The target is an HPt domain-containing protein from Pseudoduganella rivuli.

Target sequence: MRWNSVAACRMAWCFSPNLSISMKCAAMCAPAAPRPCASACATPPRFPSMAYRHIDPSKLLATVGGDVAGYRQLAGIYLATTPAIHEQLQQALAGGDCQRTARACHTLKTSVLLVGASEFGDMLQALERFAQHDEQAVLPLARAEVARLFSLVEEEVRQSLSD

Starting nanobody, numbered sequentially along the chain: QVQLQESGGGLVQAGGSLRLSCAVSGIDFEFARLYWYRQAPGKQRELVAIIPGDWLRLYADSAKGRFTISRDNTKNTVYLQMDNLKPEDTAVYYCNAKRGRASYWGQGTQVTVSS

A model of the two together, with the target as the first chain:
Amino acid sequence: MRWNSVAACRMAWCFSPNLSISMKCAAMCAPAAPRPCASACATPPRFPSMAYRHIDPSKLLATVGGDVAGYRQLAGIYLATTPAIHEQLQQALAGGDCQRTARACHTLKTSVLLVGASEFGDMLQALERFAQHDEQAVLPLARAEVARLFSLVEEEVRQSLSD
Amino acid sequence: QVQLQESGGGLVQAGGSLRLSCAVSGIDFEFARLYWYRQAPGKQRELVAIIPGDWLRLYADSAKGRFTISRDNTKNTVYLQMDNLKPEDTAVYYCNAKRGRASYWGQGTQVTVSS
Repeated sequence: MRWNSVAACRMAWCFSPNLSISMKCAAMCAPAAPRPCASACATPPRFPSMAYRHIDPSKLLATVGGDVAGYRQLAGIYLATTPAIHEQLQQALAGGDCQRTARACHTLKTSVLLVGASEFGDMLQALERFAQHDEQAVLPLARAEVARLFSLVEEEVRQSLSD
Repeated sequence: QVQLQESGGGLVQAGGSLRLSCAVSGIDFEFARLYWYRQAPGKQRELVAIIPGDWLRLYADSAKGRFTISRDNTKNTVYLQMDNLKPEDTAVYYCNAKRGRASYWGQGTQVTVSS
């Protein structure tokens, strides 16, 4: 996706010797840094942390440079595209199909990490590794936990679009 | 030489608890994936629980809510805490450790749950 390519380029610039300080300063000014909250001018966080246990909307917002419309577009694409990938993953898990599991995990992991769903991303990475090691018997055991995490992440992405 | 030694099995009344242990030597334990399997008489061996590291634990439906897998990397030991045991849990329980594509099995420990 074009935004994902731009985010990768931005992260590469953070490690450039010629630009590392200026990119680091911009990242250090991100809303995630500690803030004086006693000021009457303090703006509440756009995405209150207690409302989001399974995603980090601030991560996607930072990826699009604070552009709320860009955030909403990418979150909408997440919601439109991931259910089909999740269904493919569930079929592969049920059948113990290591090759299909590895592909679906890899694809879904990219989207899941973009919305900051690190727990679900870690689960998908673990499943991808089980599939790569040809561990067919493990795959069906993961179906319920994958479904649970997918549903929780999906719910919170929808919630972030209402905020 | 890789060795897996199960212990903690035995006879227990329904509703009781047992804690199985599996001491593992001869491999790099902290990077091993650790499994508990069981095999009841006349049935195929089935996967009960897996702990690939310290953070992910997966359970068969028959074990969820009653069994807990854990590992102690300082003792090179994997555990299976079995609570609220039922007669259908009667089986030989096997420890399995995998590192890369290599797979190593213990000799098994008998768990018998009387009604």

Every structure and every effect on binding here is a computer prediction, not a measurement.

## Step 1: Lys98Ile

The Lys98Ile variant's affinity is estimated to be far lower than that of the template, which is the best design so far and for now the starting one. Lys98, in the binder's CDR3, forms a salt bridge with Glu135 in a target loop. With isoleucine, no reliable binding pose emerges. A hydrophobic side chain cannot pair with the carboxylate, which probably explains the loss.

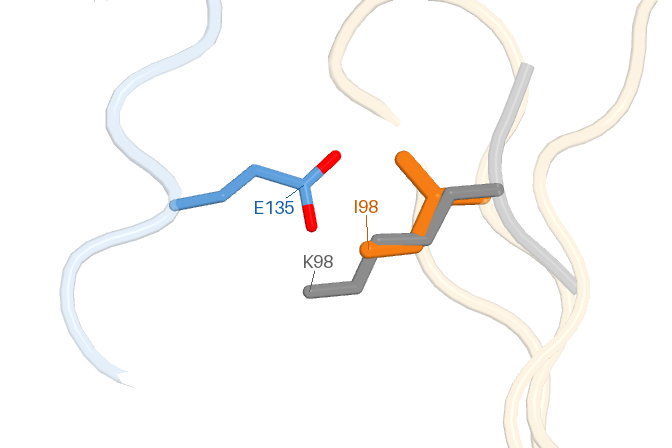
Lys98Ile overlaid on the template's pose near target Glu135, with the old side chain gray, the new one orange and target residues blue. Throughout, dashed lines are the polar contacts of just the one model drawn; the discussion ignores those that don't recur across predictions.

## Step 2: Tyr59Phe

Tyr59Phe makes for a worse predicted binder. Tyr59, in CDR2, only grazes target Leu141, yet removing its hydroxyl leaves the pose uncertain. So faint a contact does not explain the drop.

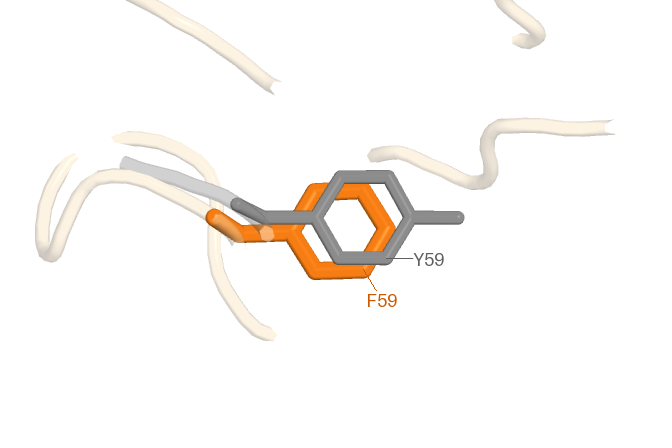
Tyr59Phe, with no target residue close enough to draw.

## Step 3: Pro52Met

With Pro52Met, the modelled complex strengthens. Pro52 in CDR2 rests against target Phe130. Methionine keeps that contact and reaches Ala126 too, while binder Leu56 also meets Phe130. The longer, flexible side chain seems to cover this nonpolar helix face more fully. This variant becomes the template.

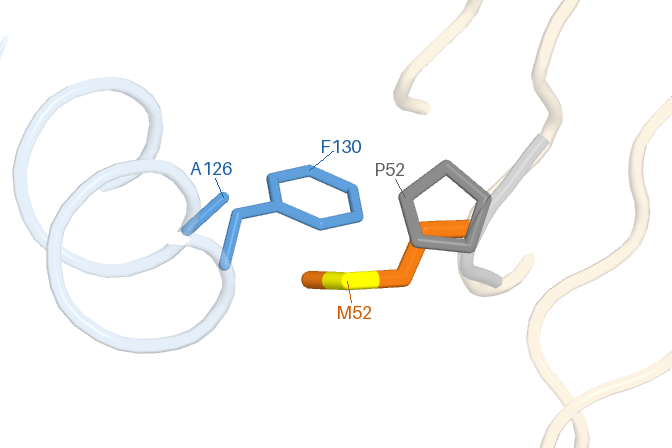
Pro52Met beside target Ala126 and Phe130.

## Step 4: Arg101Tyr

The Arg101Tyr variant looks like a worse binder than the template in the prediction. Arg101 in CDR3 hydrogen-bonds to the backbone of target Gln132, lies against His133 and forms a salt bridge with Asp134. Tyrosine keeps the Gln132 and His133 contacts but lacks the charge for Asp134, a plausible cause of the drop. Framework Leu47 also loses touch with target Ala137.

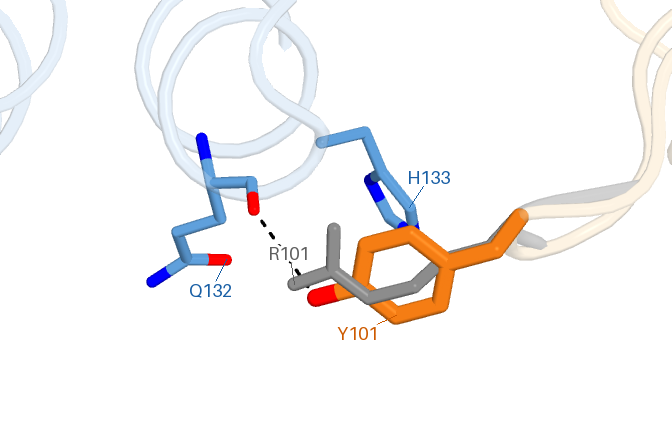
Arg101Tyr near target Gln132 and His133, with the old binder overlaid on the new pose.

## Step 5: Tyr35His

Think of Tyr35His as a large downgrade to predicted binding. Tyr35 in CDR1 leans on target Glu135 and hydrogen-bonds to it, whereas the histidine variant finds no convincing pose. Histidine can donate a hydrogen bond, but it is shorter and may not reach the carboxylate.

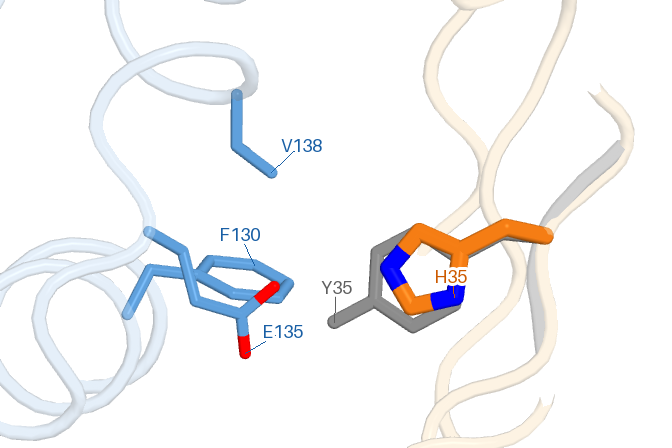
Tyr35His overlaid on the template's pose, with target Phe130, Glu135 and Val138.

## Step 6: Arg57Thr

The Arg57Thr variant's affinity is estimated to be far below the template's. Arg57 in CDR2 has no consistent contact with the target, yet threonine leaves the complex without a dependable pose. The contacts offer no explanation, though an effect on the shape of CDR2 is possible.

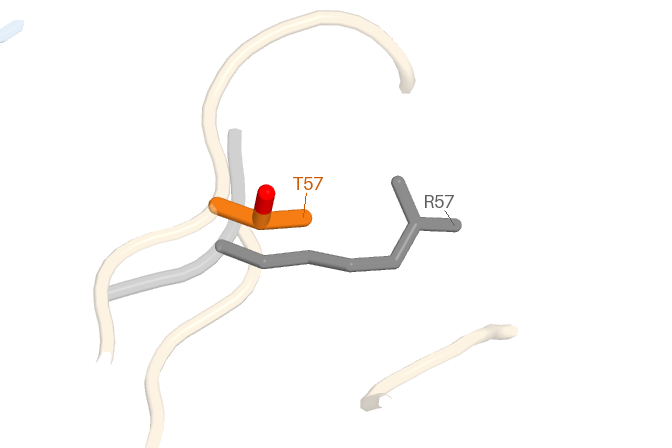
Arg57Thr, with no target residue near enough to show.

## Step 7: Ile50Leu

Ile50Leu makes for a much better predicted binder. Both residues at this CDR2 position sit against target Phe130 and Val138, so the gain is not down to new partners. Leucine branches one carbon farther from the backbone and may simply fit this hydrophobic spot better. Leu50 joins Met52 in the template.

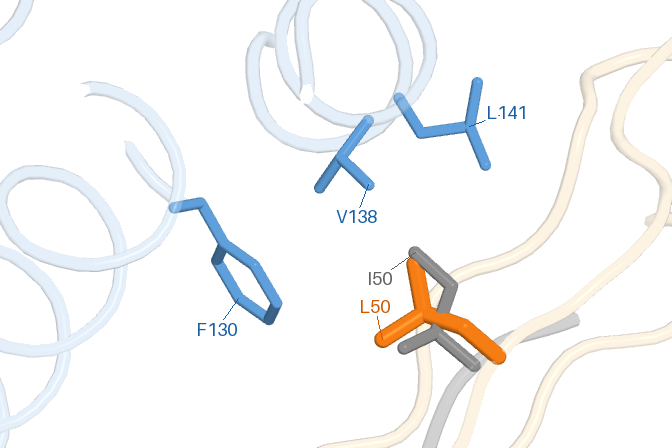
Ile50Leu beside target Phe130, Val138 and Leu141.

## Step 8: Leu56Ile

With Leu56Ile, the modelled complex weakens sharply. Leu56 in CDR2 nestles against target Met123 and Phe130, and isoleucine yields no reliable pose. The two are equally large and similarly hydrophobic, so the likely problem is shape, with branching next to the backbone disturbing the packing or the loop.

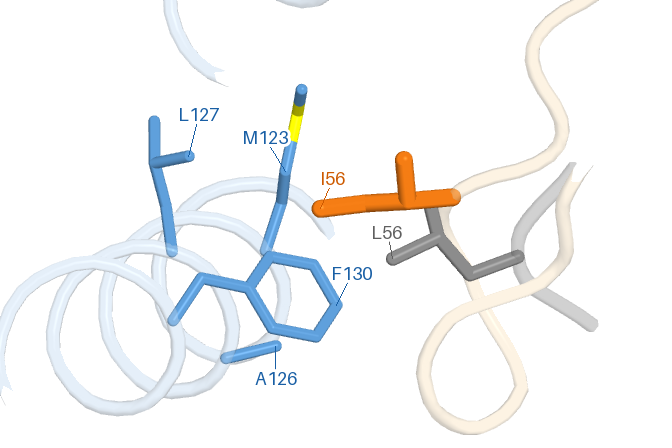
Leu56Ile with target Met123, Ala126, Leu127 and Phe130.

## Step 9: Arg101Phe

The Arg101Phe variant looks like neither a better nor a worse binder in the prediction, so Arg101 stays. Phenylalanine keeps the contact with target His133 and gives up the hydrogen bond to the Gln132 backbone. In this template Arg101 shows no salt bridge to Asp134, which may be why replacing it costs less than in step 4.

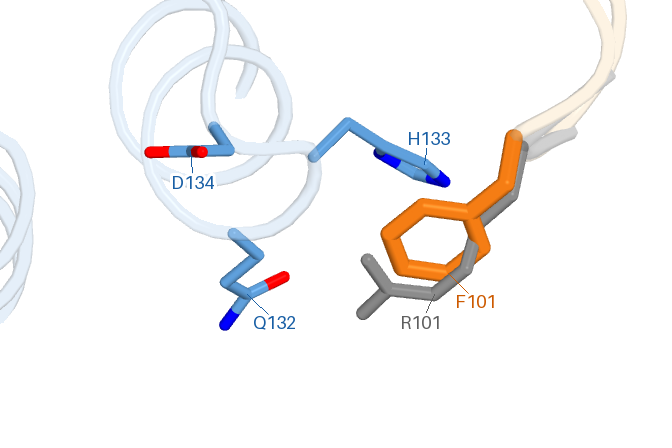
Arg101Phe near target Gln132, His133 and Asp134.

## Step 10: Arg33Lys+Tyr35Ser+Leu56Glu+Leu58Pro

Think of Arg33Lys+Tyr35Ser+Leu56Glu+Leu58Pro as a major downgrade to predicted binding. In the template, CDR1's Arg33 touches target Phe130 and forms a salt bridge with Glu135, which Tyr35 also holds. In CDR2, Leu56 covers Met123 and Phe130, and Leu58 covers Leu141 and Ala142.

The variant has no credible pose. Serine is probably too short for Glu135, glutamate brings charge to a nonpolar patch, and proline constrains the backbone, but no single change can be blamed.

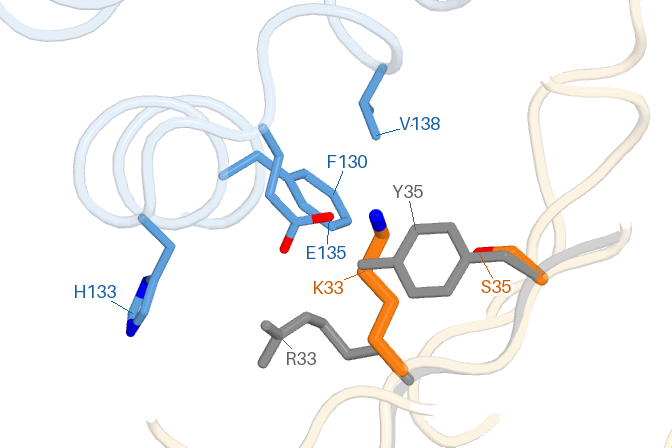
Arg33Lys and Tyr35Ser overlaid on the template's pose, with target Phe130, His133, Glu135 and Val138.

## Step 11: Arg33Pro+Leu56Pro+Leu58Phe+Gly100Arg

The Arg33Pro+Leu56Pro+Leu58Phe+Gly100Arg variant's affinity is estimated to be much lower than the template's, and its pose is unresolved. The prolines replace side chains that meet target Phe130, Glu135 and Met123. Phenylalanine adds bulk by Leu141 and Ala142, and arginine replaces a CDR3 glycine that just brushes His133. Distorted loops or crowding could be responsible, but the effects cannot be separated.

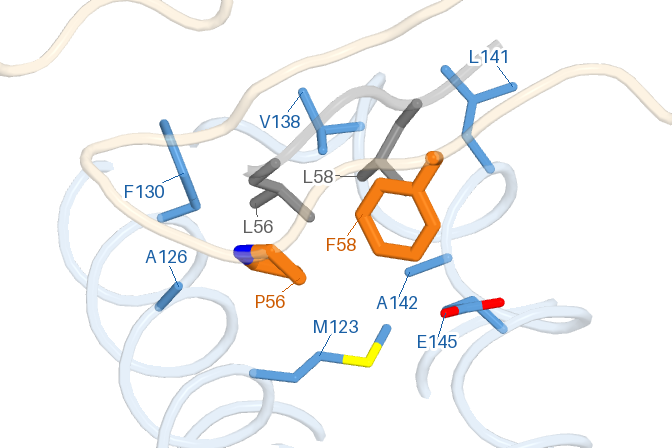
Leu58Phe and Leu56Pro, with target residues including Met123, Phe130, Leu141 and Ala142.

## Step 12: Phe31Lys+Arg33Thr+Asp54Asn+Lys98Arg

Phe31Lys+Arg33Thr+Asp54Asn+Lys98Arg makes for a better predicted binder. Thr33 still touches target Phe130 but gives up the salt bridge to Glu135. Arg98 keeps its position's salt bridge to Glu135 and now packs against that residue as well. Positions 31 in CDR1 and 54 in CDR2 make no lasting target contact before or after.

Arginine's broad guanidinium group may serve Glu135 well enough to make a charge at 33 unnecessary, though the gain belongs to the set as a whole. All four changes enter the template.

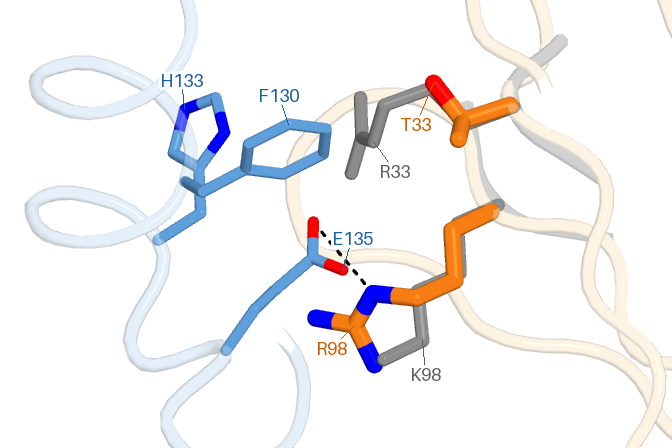
Arg33Thr and Lys98Arg near target Phe130, His133 and Glu135.

## Step 13: Tyr59Phe

With Tyr59Phe, the modelled complex holds about as well as before, and the template keeps Tyr59. Either ring only skims target Leu141. The same change hurt in step 2, so its effect appears to depend on the rest of the design.

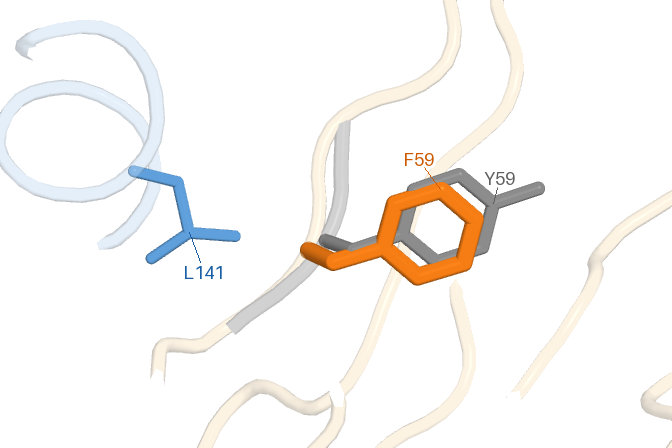
Tyr59Phe next to target Leu141.

## Step 14: Thr33Asp+Tyr35Leu+Arg98Val+Arg101Thr

The Thr33Asp+Tyr35Leu+Arg98Val+Arg101Thr variant looks like a far worse binder in the prediction. Asp33 stays on target Phe130 and gains a salt bridge to Arg129. However, Leu35 loses the hydrogen bond to Glu135 and only grazes Phe130 and Val138, while Val98 loses Glu135 altogether.

Thr101 retains His133 but drops the bonds that Arg101 makes to Gln132 and Asp134 in this template. Elsewhere, binder Trp55 loses Ala126 and Leu56 loses Phe130. The new salt bridge seems a poor trade for letting go of the acidic loop, although no change is isolated.

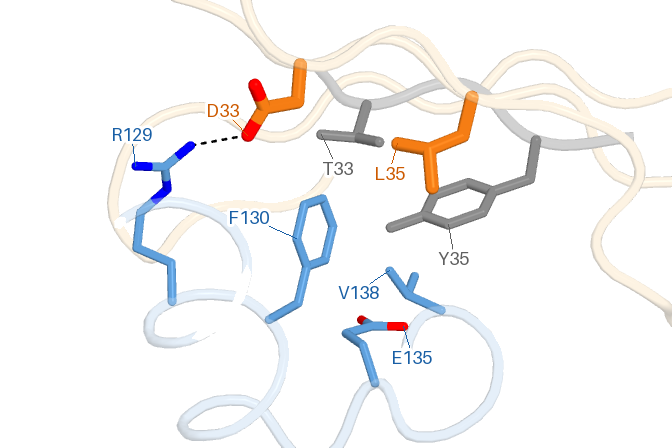
Tyr35Leu and Thr33Asp with target Arg129, Phe130, Glu135 and Val138.

## Step 15: Leu58Pro

Think of Leu58Pro as a steep downgrade to predicted binding. Leu58 lies against target Leu141 and Ala142, and with proline no dependable pose remains. Proline has less reach and no backbone NH, so both packing and local structure may suffer. This change was part of step 10 and is damaging even alone.

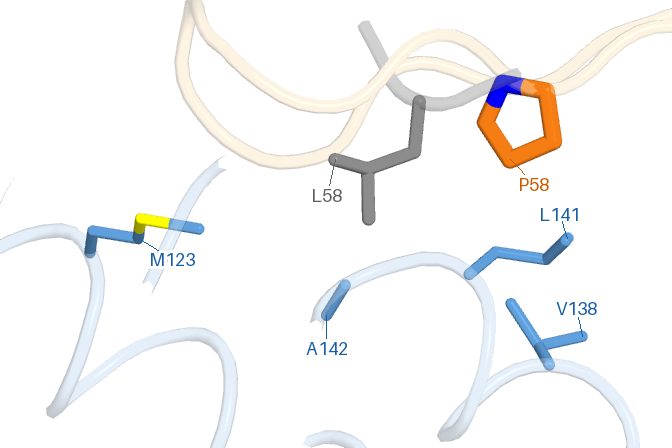
Leu58Pro near target Met123, Val138, Leu141 and Ala142.

## Step 16: Leu58Ile

The Leu58Ile variant's affinity is estimated to be far below the template's. Leucine's fit against target Leu141 and Ala142 again gives way to an uncertain pose. Isoleucine preserves size and hydrophobicity, so this position, like 56, appears to need leucine's particular shape.

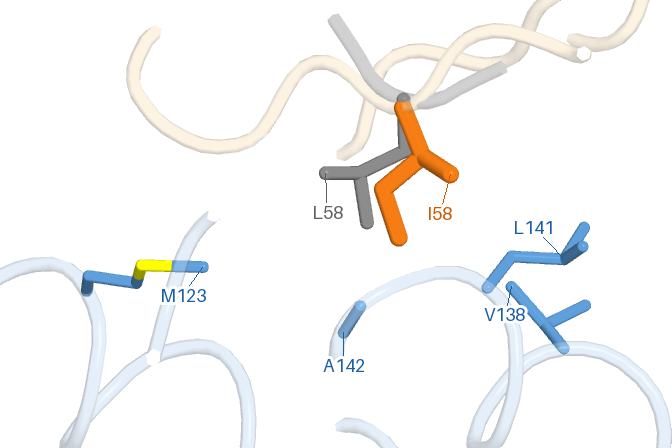
Leu58Ile near target Met123, Val138, Leu141 and Ala142.

## Step 17: Trp55Asn

Trp55Asn makes for a worse predicted binder. Trp55 in CDR2 spreads across target Asp122, Met123 and Ala126, while asparagine keeps no stable contact. Binder Leu50 picks up Phe130, which it does not touch in the current template, but Leu56 loses Phe130 and Leu47 loses Ala137. A small polar side chain presumably cannot replace the indole's broad surface.

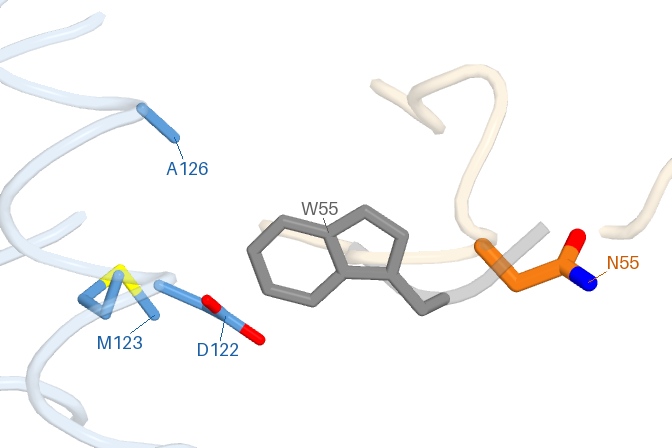
Trp55Asn beside target Asp122, Met123 and Ala126.

## What this target wants

The best design is the template from step 12, carrying Phe31Lys+Arg33Thr+Ile50Leu+Pro52Met+Asp54Asn+Lys98Arg. It is predicted to bind far better than the start, with a confidently modelled interface.

Final sequence: QVQLQESGGGLVQAGGSLRLSCAVSGIDFEKATLYWYRQAPGKQRELVALIMGNWLRLYADSAKGRFTISRDNTKNTVYLQMDNLKPEDTAVYYCNARRGRASYWGQGTQVTVSS

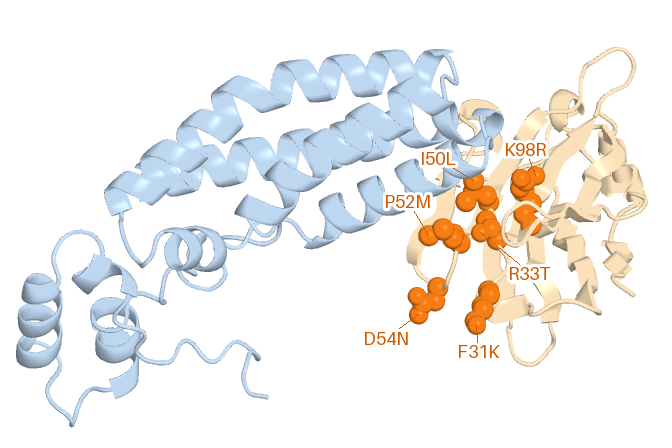
The final complex, with the target pale blue, the binder pale orange and the side chains that differ from the start as orange spheres.

On the target's helices, the predictions favor well-fitted hydrophobic side chains. Binder Met52 covers Ala126 and Phe130, Trp55 spans Asp122, Met123 and Ala126, and Leu56 meets Met123 and Phe130, with Thr33 also on Phe130. Leu50 sits on Val138, Leu58 on Leu141 and Ala142, and framework Leu47 on Ala137, Val138 and Leu141. Leucine is preferred over isoleucine at 50, 56 and 58.

At the acidic loop, they favor a long hydrogen-bond donor and a positive charge for target Glu135, supplied by binder Tyr35 and Arg98. Arg101 adds contacts with Gln132, His133 and Asp134, though phenylalanine matches it in one template.

The predictions argue against a hydrophobic residue at binder position 98, shorter side chains at 35, a small polar one at 55 and proline at 58. They also favor keeping Arg57, which matters despite having no steady contact with the target.